# Nanobody substitutions against Equus odorant-binding protein 2b

Target, odorant-binding protein 2b from Equus: MGNKDIRTISPSVTVSTDSIIGTWYVKAVVADKDLPKEKRPKKVSPLTVTAMDDGDLEAMGTFMNGGQCHEKRVVMHQTEEPGRYSAFGGKRHMHILDLPVKDHRIFYCEGQLGGKAIRIGKLVGRNPDMSLEALEEFKKFAERKGLPQENIIMPVQTESCIPESD

Starting binder, a 122-residue nanobody (VHH): QVQLQESGGGLVQAGGSLRLSCAASGTIYYIYLAGWYRQAPGKERELVAGINFLGTTKYADSVKGRFTISRDNAKNTVYLQMNSLKPEDTAVYYCAVALGGSTNNFTEFDYWGQGTQVTVSS

The site on the target comprises a helical face (L132, L135, E136, K139), the loop before it (P128 to S131), a later loop (Q149, E150, I152 to Q157) and the strand residue K27. Numbering is sequential along each chain and follows no antibody scheme.

All structures and binding effects here are computed, so they are plausible estimates rather than measurements. Each step makes a substitution in the reference, the best design so far, and is compared with it.

## Step 1: F53Q

F53Q replaces an aromatic ring in the binder's CDR2 with an amide. The starting design has no reliable placement on the target, so its contacts are unknown. The prediction flags a possible affinity loss, and F53 stays. The variant's placement is also uncertain, leaving no contacts to explain the result.

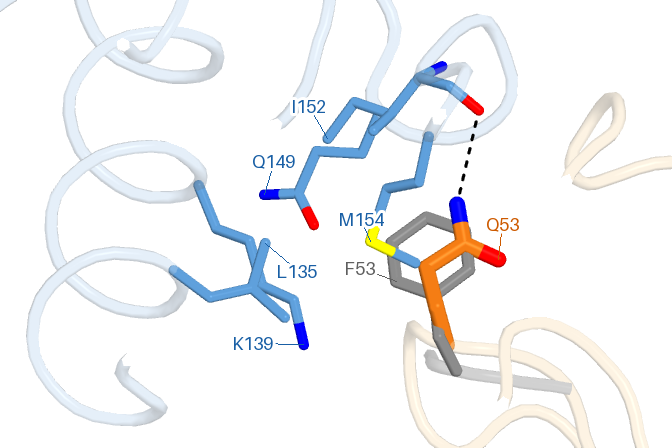
F53Q with target L135, I152 and M154, showing the old side chain in gray, the new one in orange and target residues in blue. Only one of the repeated predictions is pictured each time, with dashes for its possible hydrogen bonds; the text goes by what most predictions agree on, which may be fewer bonds.

## Step 2: Y30R

Y30R puts a positive charge in place of a CDR1 tyrosine. Relative to the reference, it is predicted to weaken the association and is dropped. Neither design docks convincingly, so the lost ring and the added charge are both possible causes.

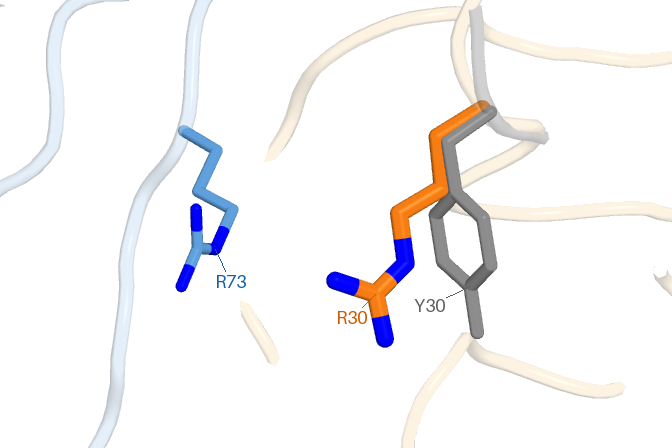
Y30R with target R73, the old binder overlaid on the new pose.

## Step 3: Y29K

Y29K exchanges the neighbouring CDR1 tyrosine for a flexible, positively charged lysine. Once it is introduced, the nanobody is expected to bind more weakly, so Y29 stays. The binding mode remains unresolved and offers no explanation.

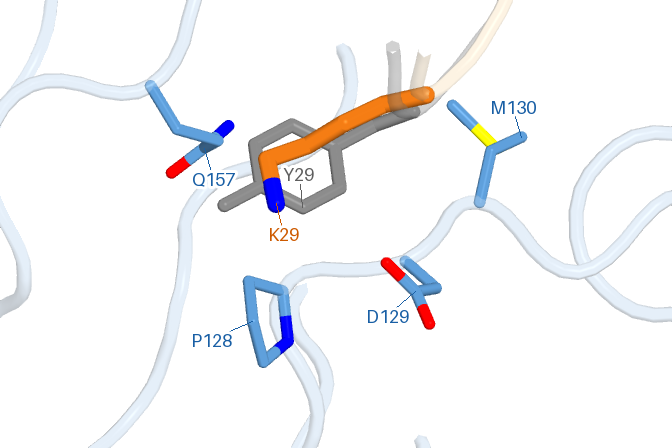
Y29K with target P128, D129, M130 and Q157.

## Step 4: F53M

F53M trades the CDR2 ring for a flexible, nonpolar chain. In the model, this variant seems to bind about as strongly as the reference, and it is not adopted. Its pose is uncertain, but the contrast with glutamine suggests that hydrophobicity matters here.

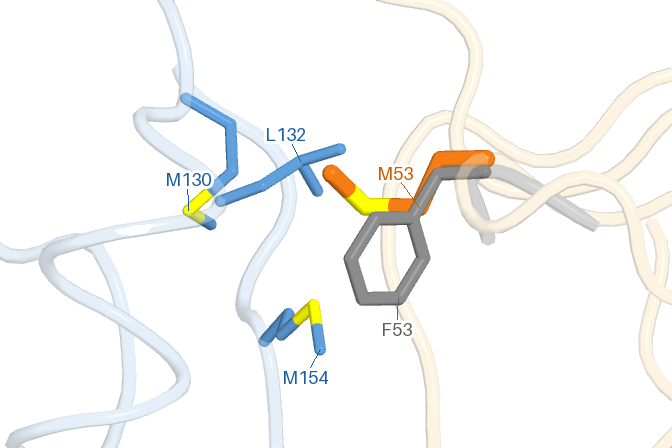
F53M with target M130, L132 and M154, the old binder overlaid on the new pose.

## Step 5: G100S

G100S adds a small polar side chain to CDR3. The computed result points to a possible loss of affinity, so G100 stays. The loop may need glycine's backbone freedom, though there is no dependable pose to support this.

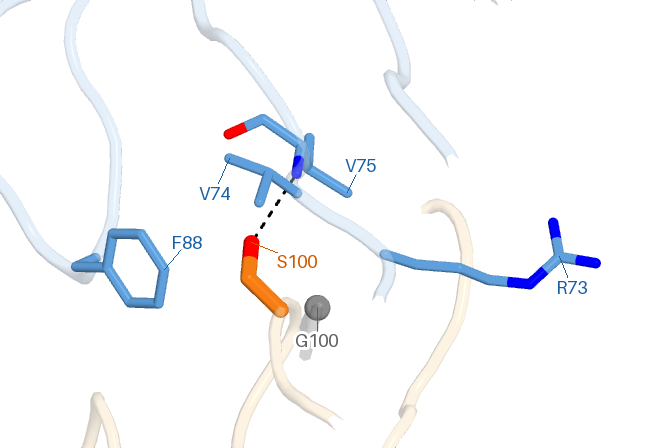
G100S with target R73, V74, V75 and F88, the old binder overlaid on the new pose.

## Step 6: F53S

F53S makes the CDR2 position small and polar. The modelled association is weaker than the reference's, and the substitution is discarded. Docking is still ambiguous, but serine and glutamine both losing where methionine holds level fits a need for nonpolar bulk.

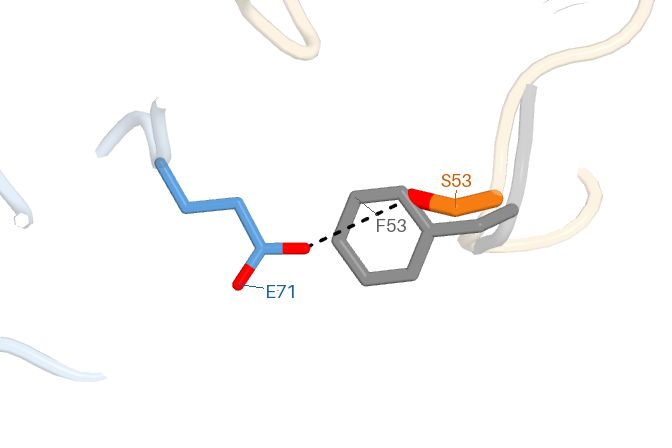
F53S with target E71, the old binder overlaid on the new pose.

## Step 7: L54Y

L54Y replaces a CDR2 leucine with a larger aromatic residue. With it, the nanobody becomes a weaker binder in the prediction, so L54 stays. The complex is too uncertain to show why.

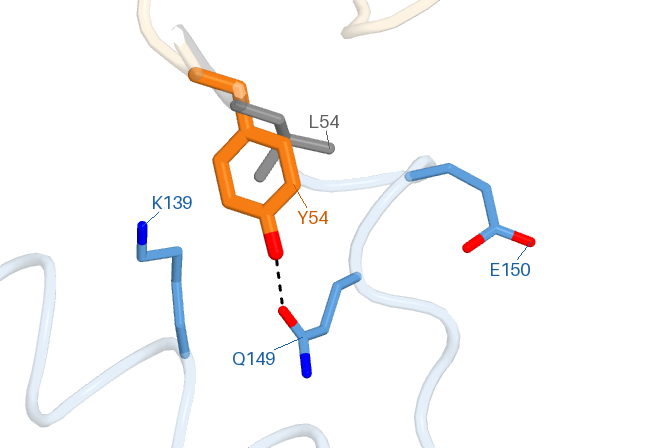
L54Y with target K139, Q149 and E150.

## Step 8: Y30D

Y30D puts a short, acidic side chain in CDR1. The variant is predicted to bind less strongly than the reference and is dropped. It has no settled pose, but losses with either charge suggest that the tyrosine itself is useful.

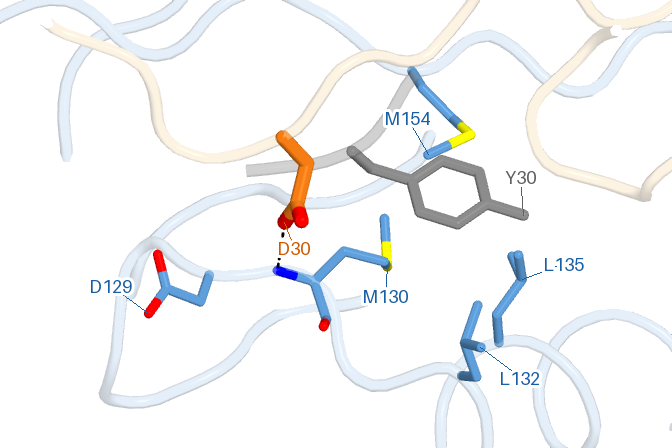
Y30D with target D129, M130, L132 and M154.

## Step 9: L99Y

L99Y swaps a CDR3 leucine for tyrosine. The prediction suggests little or no change in affinity, and the starting design remains the reference. The position may tolerate a ring, although the binder's placement is still undetermined.

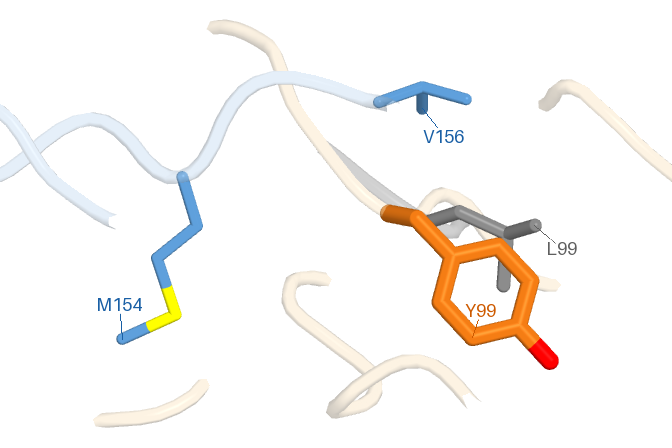
L99Y with target M154 and V156.

## Step 10: T103I

T103I replaces a CDR3 threonine, whose contacts are unknown, with a nonpolar residue that is likewise β-branched. Relative to the reference, it greatly strengthens the predicted association and is carried forward.

The binder now has a well-defined pose. Its I103 lies against target E150, I152 and M154 and forms a backbone-to-backbone hydrogen bond with I152. Threonine could make that bond too, so the gain probably starts with the side chain: isoleucine suits the nonpolar surface of I152 and M154 and may hold the backbones in register.

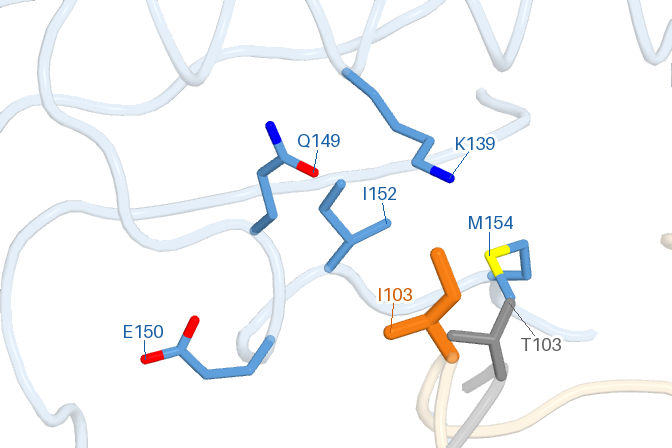
T103I with target E150, I152 and M154, the old binder overlaid on the new pose.

## Step 11: L54P

L54P puts proline in CDR2, where leucine only grazes target L132, L135 and K139. Once it is introduced, predicted binding is neither tighter nor weaker, and L54 stays. P54 rests against target L132, while binder F53 loses its packing with L135 and M154. The gain and the losses may offset each other.

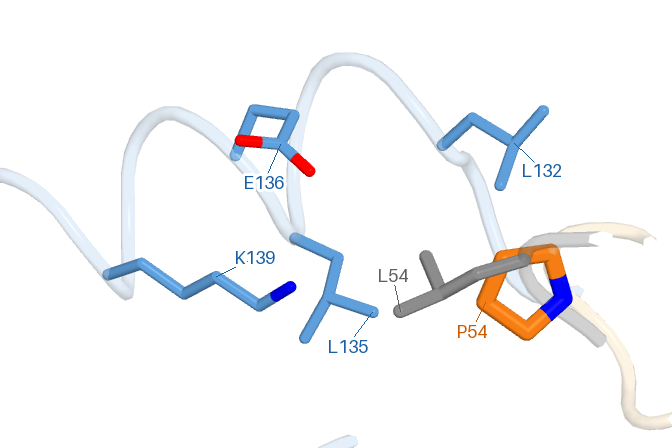
L54P with target L132, L135, E136 and K139.

## Step 12: L99Q

L99Q places an amide in CDR3, where leucine contacts target V156. The modelled variant seems to bind less strongly than the reference and is discarded. Q99 still touches V156, so the contacts alone do not explain the loss. A polar group is probably a poorer partner for valine, which fits the earlier tolerance of the largely nonpolar tyrosine.

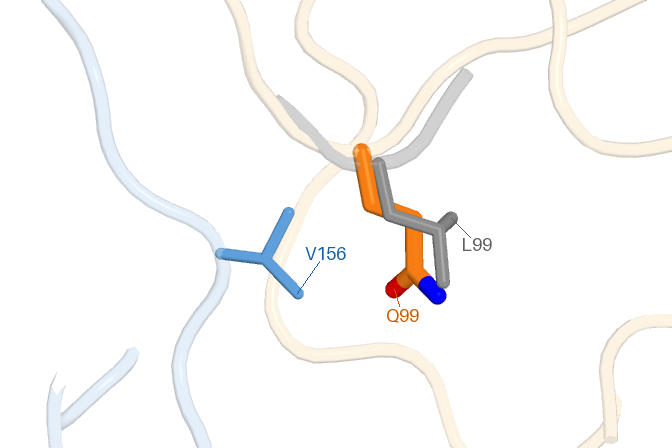
L99Q with target V156.

## Step 13: Y30W

Y30W enlarges the CDR1 ring that sits against target M130. The prediction flags it as possibly neutral for affinity, so Y30 stays. W30 keeps M130 and also reaches target M154, but this extra contact brings no evident benefit.

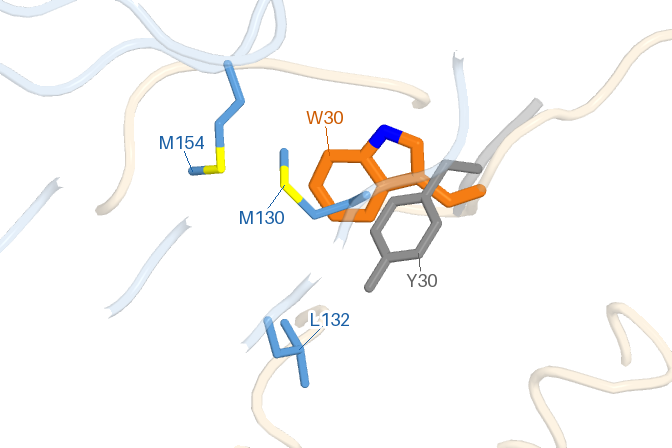
Y30W with target M130, L132 and M154.

## Step 14: Y32N

Y32N replaces a CDR1 tyrosine that touches target M154 with a small amide. The computed association is far stronger than the reference's, and this design, which also carries T103I, becomes the reference.

N32 still touches M154, and the contact changes lie elsewhere. Binder Y30 gains packing with target D129 and M154 and a hydrogen bond to the P155 backbone, while binder I103 loses contact with E150. Removing the bulky ring probably lets Y30 settle closer to the target.

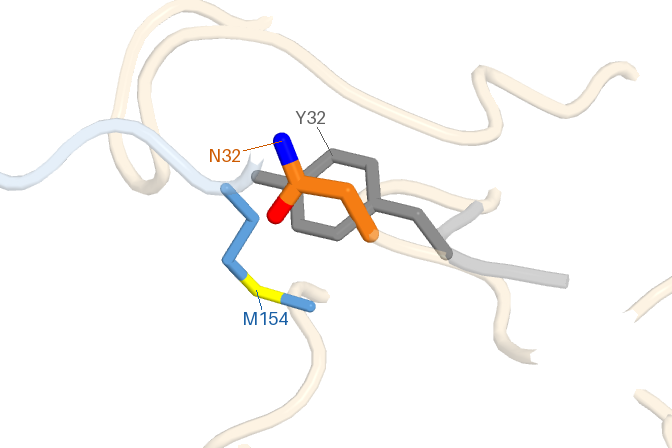
Y32N with target M154.

## Step 15: N32F

N32F puts a ring without a hydroxyl where asparagine meets target M154. With it, the nanobody is predicted to become a much weaker binder, so N32 stays. F32 also contacts M154, but binder Y30 loses its packing with target D129 and P155 and its hydrogen bond to P155. Both phenylalanine and tyrosine do far worse than asparagine at position 32, which points to ring bulk as the obstacle.

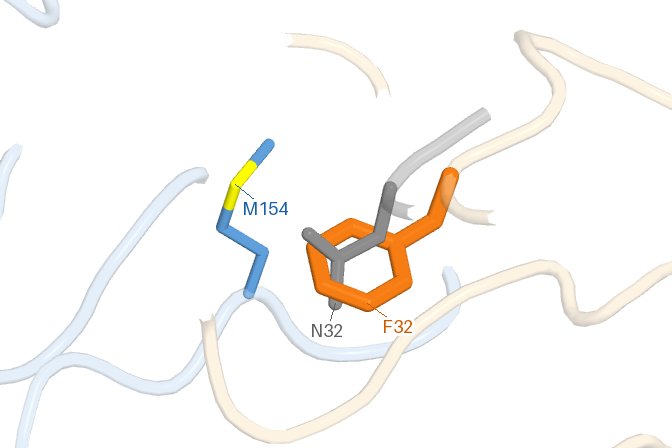
N32F with target M154.

## Step 16: Y30F

Y30F removes the hydroxyl from a CDR1 tyrosine that contacts target D129, M130, M154, P155 and Q157, with hydrogen bonds to Q157 and the P155 backbone. In the model, the variant seems to bind far less strongly than the reference, and it is dropped.

F30 retains only M130 and M154 and makes neither hydrogen bond. Binder N104 also loses its bond to the backbone of target E150. The hydroxyl likely anchors the ring and helps steady the wider interface.

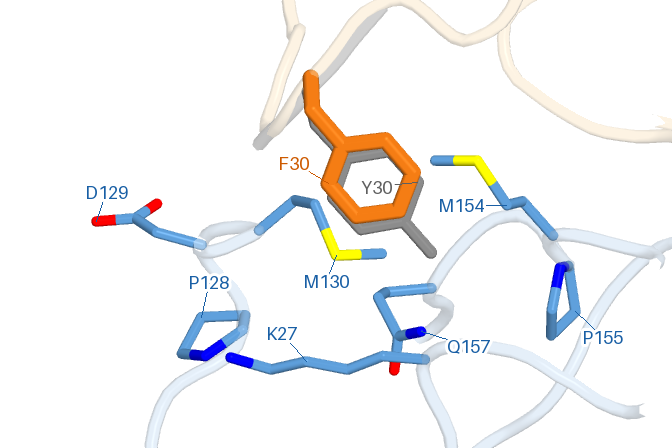
Y30F with target D129, M130, M154, P155 and Q157.

## Final design

The best design comes from step 14 and carries Y32N and T103I. It is predicted to bind far better than the start, with a confidently modelled interface.

Final sequence: QVQLQESGGGLVQAGGSLRLSCAASGTIYYINLAGWYRQAPGKERELVAGINFLGTTKYADSVKGRFTISRDNAKNTVYLQMNSLKPEDTAVYYCAVALGGSINNFTEFDYWGQGTQVTVSS

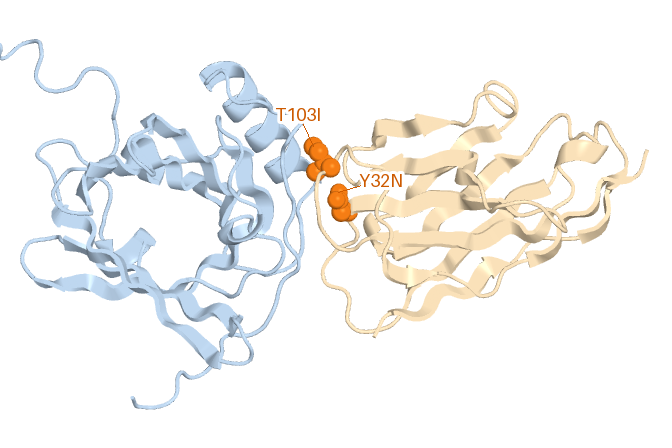
The whole final complex, with the target in pale blue, the binder in pale orange and the Y32N and T103I side chains as orange spheres.

## What this target wants from a binder

The predictions favor nonpolar packing around target M154, together with hydrogen bonds to the backbone of its loop. In CDR3, they prefer isoleucine to threonine at 103, against target I152 and M154. Binder G101 and I103 pair with the backbones of M154 and I152 respectively, and N104 bonds to that of E150. Binder position 99, beside target V156, suits a largely nonpolar residue.

In CDR1, they favor tyrosine at 30, whose hydroxyl can reach target P155 and Q157, and a small residue such as asparagine at 32, apparently to make room for it. Binder Y29 adds packing against target P128 and Q157. In CDR2, position 53 suits a sizeable hydrophobic side chain facing target M130, L132, L135 and M154, while L54 lies along the helix.

The predictions argue against phenylalanine or tyrosine at binder position 32, losing the hydroxyl at 30, and glutamine at 99. Lysine at 29, a charge at 30, polar residues at 53, tyrosine at 54 and serine at 100 also fare worse, though those comparisons come from designs without a reliable pose.